A phenylalanine on one of the helices of ribosome hibernation promoting factor, from the Bacteroidota/Chlorobiota group, was the most distinctive residue of an otherwise largely polar site. The binder was a nanobody, numbered here sequentially rather than by an antibody scheme. All structures and binding effects below were predicted, and none was measured.

Target sequence: MKINITARKFKAHDTLKEFIEAEVSSLNKFTDEIMDADVILSFQNSTNSQKTAEIILKVPGQILTATETTDDFPKSVSAVVEKLNRQIQKLKTKRNNH

Starting nanobody: QVQLVESGGGLVQPGRSLRLSCAASGYPFEYARMAWYRQAPGKQRELVASISSLGTTDYADSVKGRFTISRDNGKNTVYLQMNSLKPEDTAVYYCNVFSSKYWGQGTQVTVSS

Initially, CDR1 gathered around that phenylalanine, the target's Phe19. CDR2 reached the target's Ser78, Glu82 and Lys29, while CDR3 ran along the helix from Glu18 to Lys29.

With T56E and F98Y, predicted affinity came out ahead of the starting design. Neither residue at binder position 56 held a steady contact. Tyr98 kept the phenylalanine's contact with the target's Ser26, while the binder's Arg33 took its place against Lys29, despite their like charges. The contacts did not explain the gain. This became the working design.

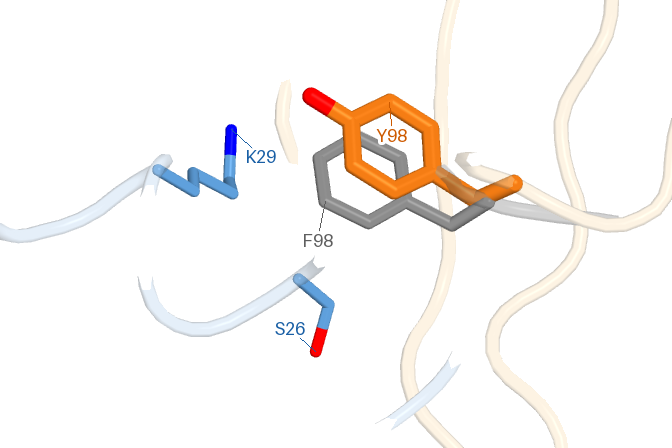
F98Y beside the target's Ser26 and Lys29, with the old side chain gray, the new one orange and target residues blue. Here and below, any dashes link polar atoms that lie close in one sampled model; the text counts only contacts that most of the models share.

As a result of Y31T and D58S, predicted affinity fell sharply, and the binder could not be placed reliably. Its Tyr31 had covered the target's Phe19, Pro74, Lys75 and Ser78, and its Asp58 had formed a salt bridge with Lys29. Losing either the ring or the charge could have been responsible.

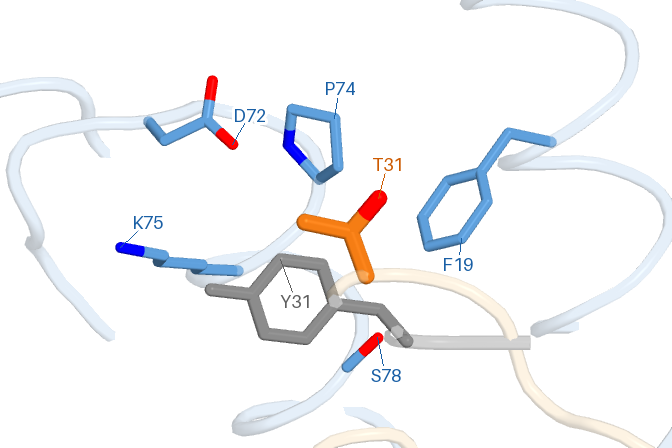
Y31T with the target's Phe19, Asp72, Pro74, Lys75 and Ser78.

Under E56T, Y98F and S100T, modelled binding was much worse, with no dependable placement. This was the starting sequence plus S100T, which cast suspicion on the threonine. The binder's Ser100 had only grazed the target's Ala22, however, so the contacts offered little explanation.

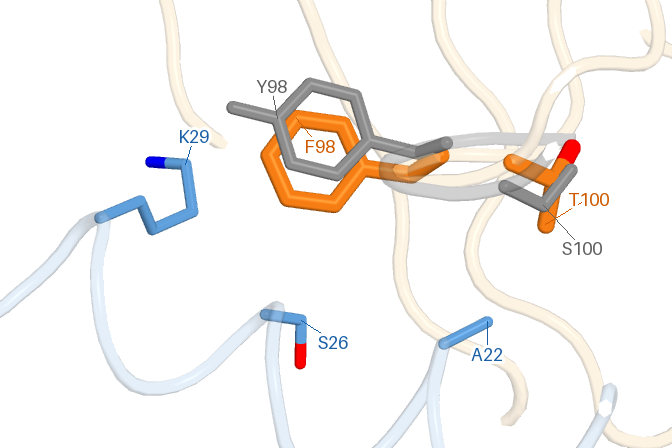
Y98F and S100T near the target's Ala22, Ser26 and Lys29.

Following R33K and K101H, the predicted complex was far less stable, and the binder sat differently. Its Arg33 had made a backbone hydrogen bond to the target's Glu23, whereas Lys33 met Asp71 and Asp72. The mostly neutral His101 lost the salt bridge from Lys101 to the target's Glu18, which may have helped hold the original orientation.

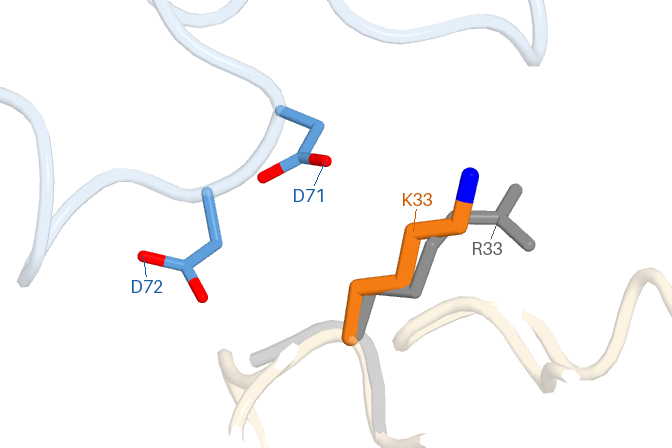
R33K by the target's Asp71 and Asp72, with the old binder laid onto the new pose.

The Y27H, Y31D variant came out far behind the working design in predicted affinity, and its position was uncertain. The binder's Tyr27 and Tyr31 had both rested against the target's Phe19, and smaller, more polar side chains probably covered that ring poorly.

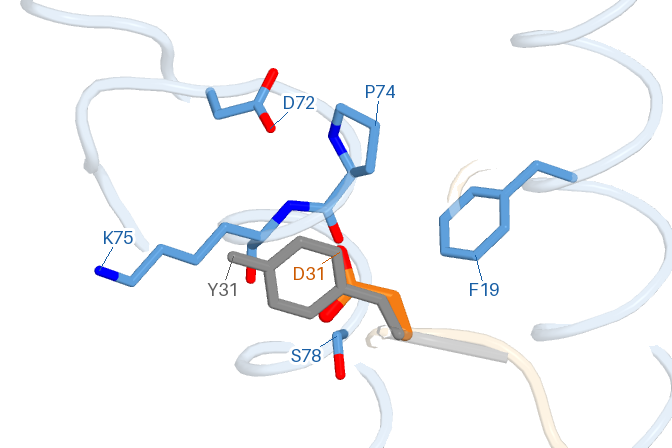
Y31D near the target's Phe19, Pro74 and Lys75, with the variant laid onto the earlier pose.

Y27K with L54I lowered expected affinity steeply and left no credible binding mode. Lysine put a charge where the binder's Tyr27 had met the target's Thr15 and Phe19, while isoleucine reshaped the side chain facing Glu82. Their effects could not be separated.

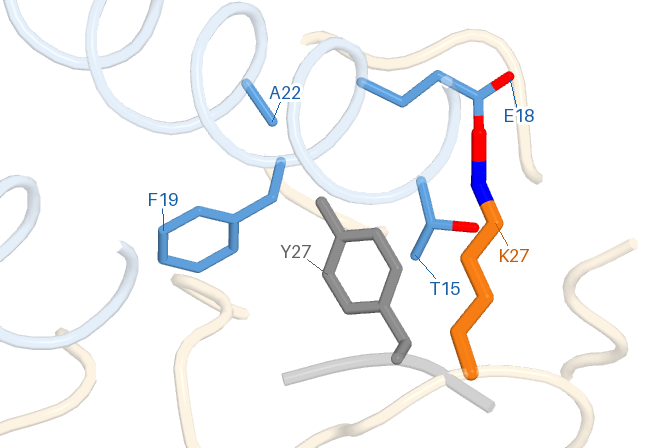
Y27K with the target's Thr15, Glu18, Phe19 and Ala22.

Under Y27K and Y102M, predicted binding was much worse, again without a reliable placement. Methionine could not supply the hydrogen bond from the binder's Tyr102 to the target's Glu18. Every variant lacking Tyr27 had fared badly, suggesting that its ring mattered, though it was never changed alone.

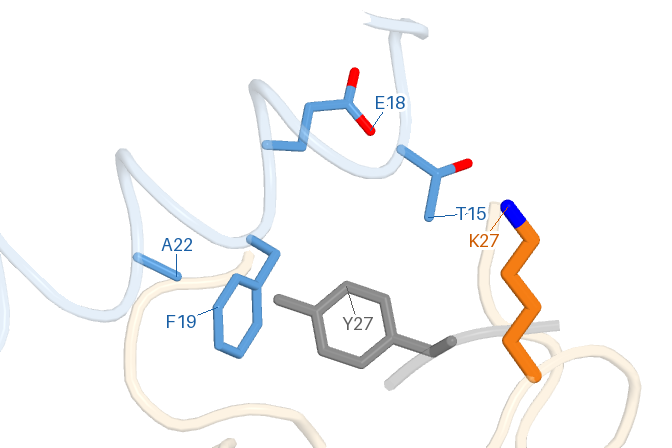
Y27K near the target's Thr15, Glu18 and Phe19, with the variant laid onto the earlier pose.

Following P28Y and L54Y, the modelled complex was more stable. The binder's Pro28 had touched the target's Phe19 and Pro74; Tyr28 kept both and reached Thr15 and Leu16, plausibly burying more nonpolar surface. Tyr54 stayed against the target's Glu82, and Glu56 now met Phe30. Both substitutions were carried forward.

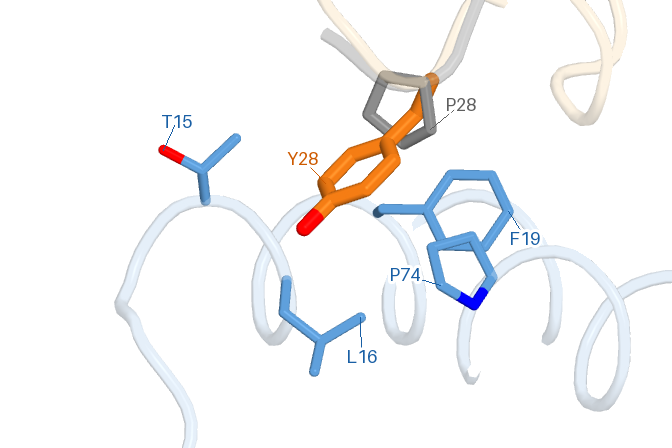
P28Y among the target's Thr15, Leu16, Phe19 and Pro74.

G26Y came out ahead of the working design in predicted affinity and was kept. Glycine had made no steady contact, and the tyrosine only brushed the target's Phe19. However, the binder's Tyr28 gained hydrogen bonds to the target's Thr15 and the Leu16 backbone, so the benefit may have come from repositioning CDR1.

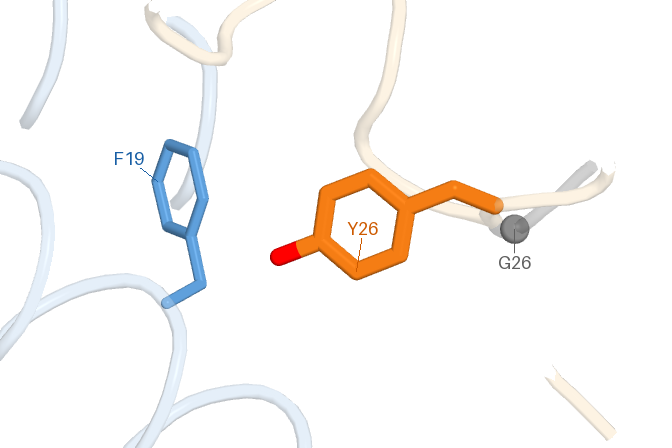
G26Y beside the target's Phe19.

As a result of Y31W, Y54W and S99L, computed affinity increased. The binder's Trp31 kept all the tyrosine's partners, and Trp54 extended from the target's Glu82 to Val81 and Asn85. Leu99 lay against the target's Ser25 and Ser26, where serine had touched Ala22. Larger nonpolar side chains likely covered the helices more fully, though none could be credited individually. All three entered the working design.

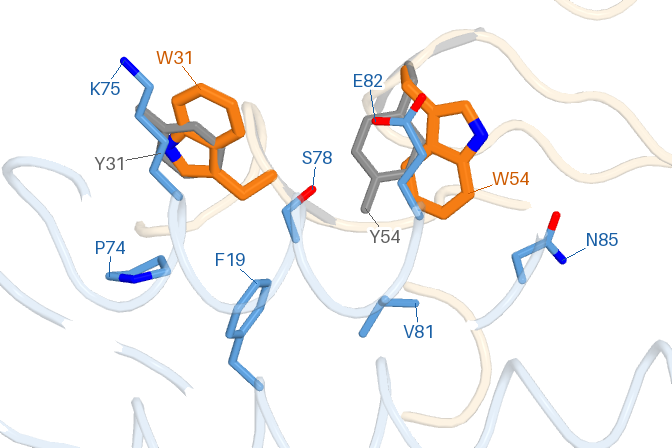
Y31W and Y54W with the target's Phe19, Pro74, Lys75, Ser78, Val81, Glu82 and Asn85.

Under Y98E and Y102R, predicted binding was far worse. The binder's Glu98 gained a salt bridge with the target's Lys29 but lost the tyrosine's contact with Ser26. Arg102 made no steady contact, and the binder's Lys101 also let go of the target's Glu18. Charges that looked complementary apparently could not replace two well-seated rings.

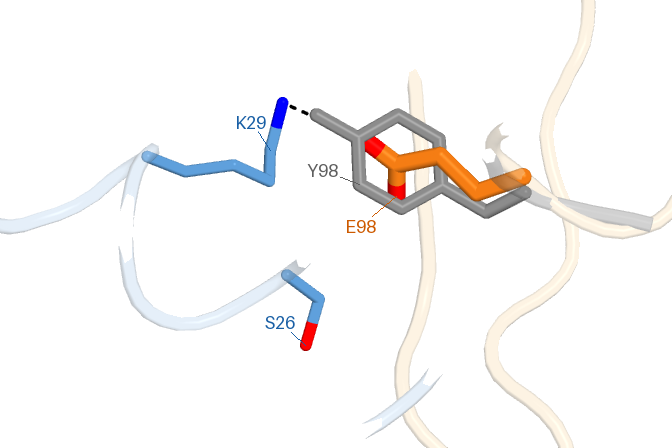
Y98E with the target's Ser26 and Lys29.

Following W31S, D58Q and Y102R, the modelled complex was much less stable. The binder's Ser31 still touched the target's Phe19 and Pro74 but no longer Lys75 or Ser78. Gln58 met Lys29 and Phe30 without a salt bridge, and Arg102 lost the hydrogen bond to Glu18. With all three loops affected, the cause was unclear.

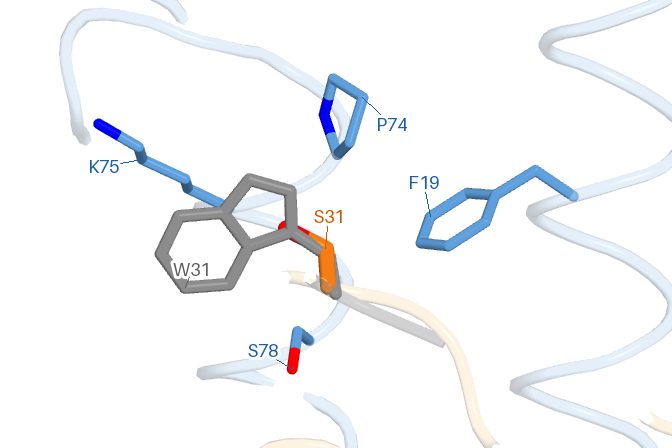
W31S with the target's Phe19, Pro74, Lys75 and Ser78.

Y28Q fell far behind the working design in predicted affinity and could not be placed with confidence. Glutamine can form hydrogen bonds, but lacks the ring that had lain among the target's Thr15, Leu16, Phe19 and Pro74. Since proline had also been tolerated, nonpolar contact seemed to be the main need here.

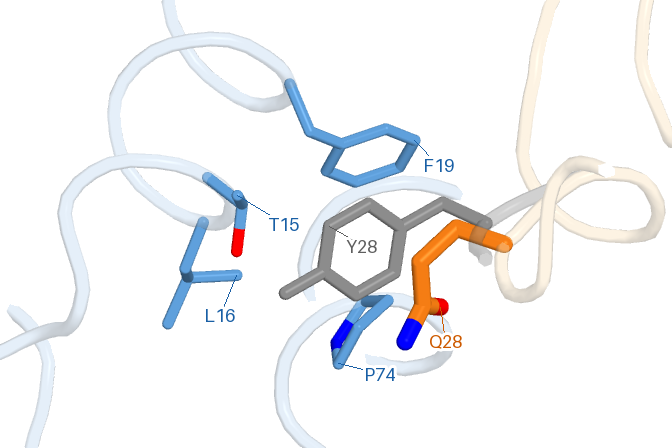
Y28Q near the target's Thr15, Leu16, Phe19 and Pro74, with the variant laid onto the earlier pose.

With Y28R, W54T and D58Q, expected affinity dropped heavily, and no trustworthy pose emerged. Arginine brought charge to the same largely nonpolar patch, threonine removed the ring over the target's Val81, and glutamine gave up the charge facing Lys29. Any of these could have contributed.

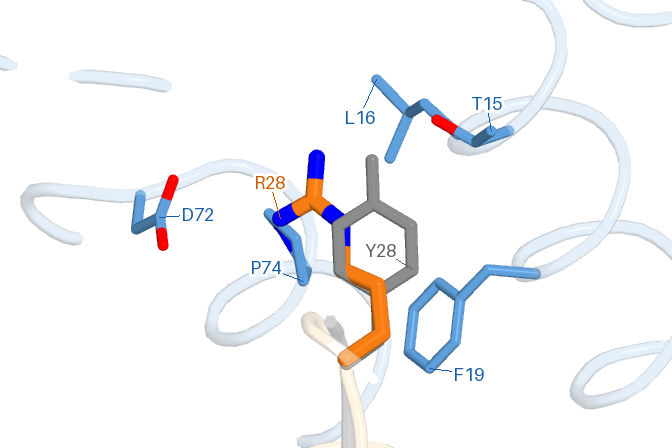
Y28R near the target's Leu16, Phe19 and Pro74, with the variant laid onto the earlier pose.

Under Y26T and Y102M, computed binding was much worse. Neither new residue held a steady contact, so the hydrogen bond from position 102 to the target's Glu18 vanished. The binder's Tyr28 also lost both hydrogen bonds and its contact with the target's Leu16, consistent with Tyr26 having supported it.

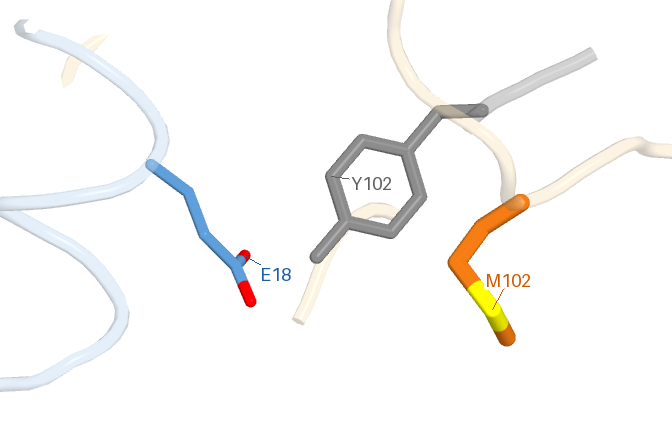
Y102M beside the target's Glu18.

Following Y98S, the predicted complex was far less stable. Tyrosine had spanned the target's Ser26 and Lys29, whereas serine only skimmed Ala22. The binder's Leu99 lost the target's Ser26 and Lys101 lost its salt bridge to Glu18, although Glu56 gained a hydrogen bond to Asn85. The ring probably braced CDR3 along the helix.

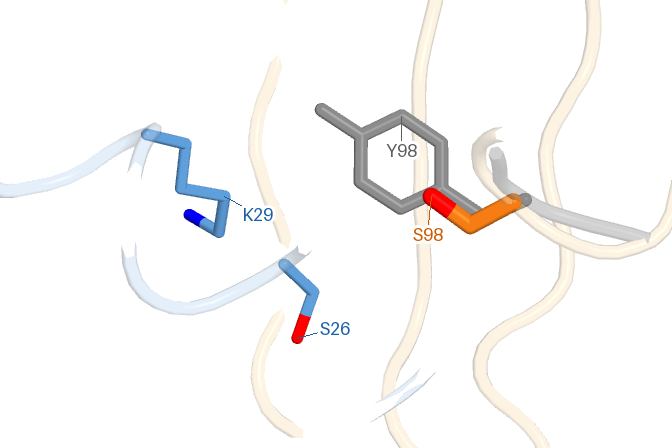
Y98S with the target's Ser26 and Lys29.

The best design overall carried G26Y, P28Y, Y31W, L54W, T56E, F98Y and S99L. It was predicted to bind far better than the start, with a confidently modelled interface.

Final nanobody: QVQLVESGGGLVQPGRSLRLSCAASYYYFEWARMAWYRQAPGKQRELVASISSWGETDYADSVKGRFTISRDNGKNTVYLQMNSLKPEDTAVYYCNVYLSKYWGQGTQVTVSS

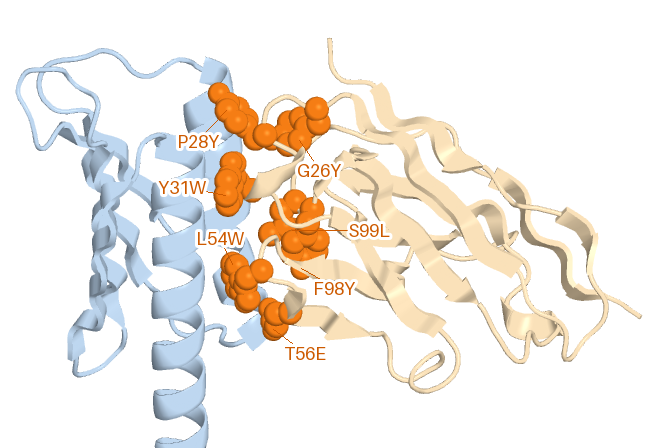
The whole final complex, with the target pale blue, the binder pale orange and side chains that differ from the start as orange spheres.

For this target, the predictions favored aromatic coverage around its Phe19 and Pro74, from binder Tyr28 and Trp31, with Tyr26 and Tyr27 alongside. They also favored a ring at binder position 98 over the target's Ser26 and Lys29. Single substitutions supported positions 26, 28 and 98 most directly. Evidence from combined changes favored binder Trp54 over the target's Val81 and Glu82, and Leu99 against Ser25 and Ser26.

The polar contacts worth preserving appeared to be binder Asp58 with the target's Lys29, and binder Lys101 and Tyr102 with Glu18. The predictions argued against trading interface rings for small, polar or charged side chains, even when the trade offered a new salt bridge.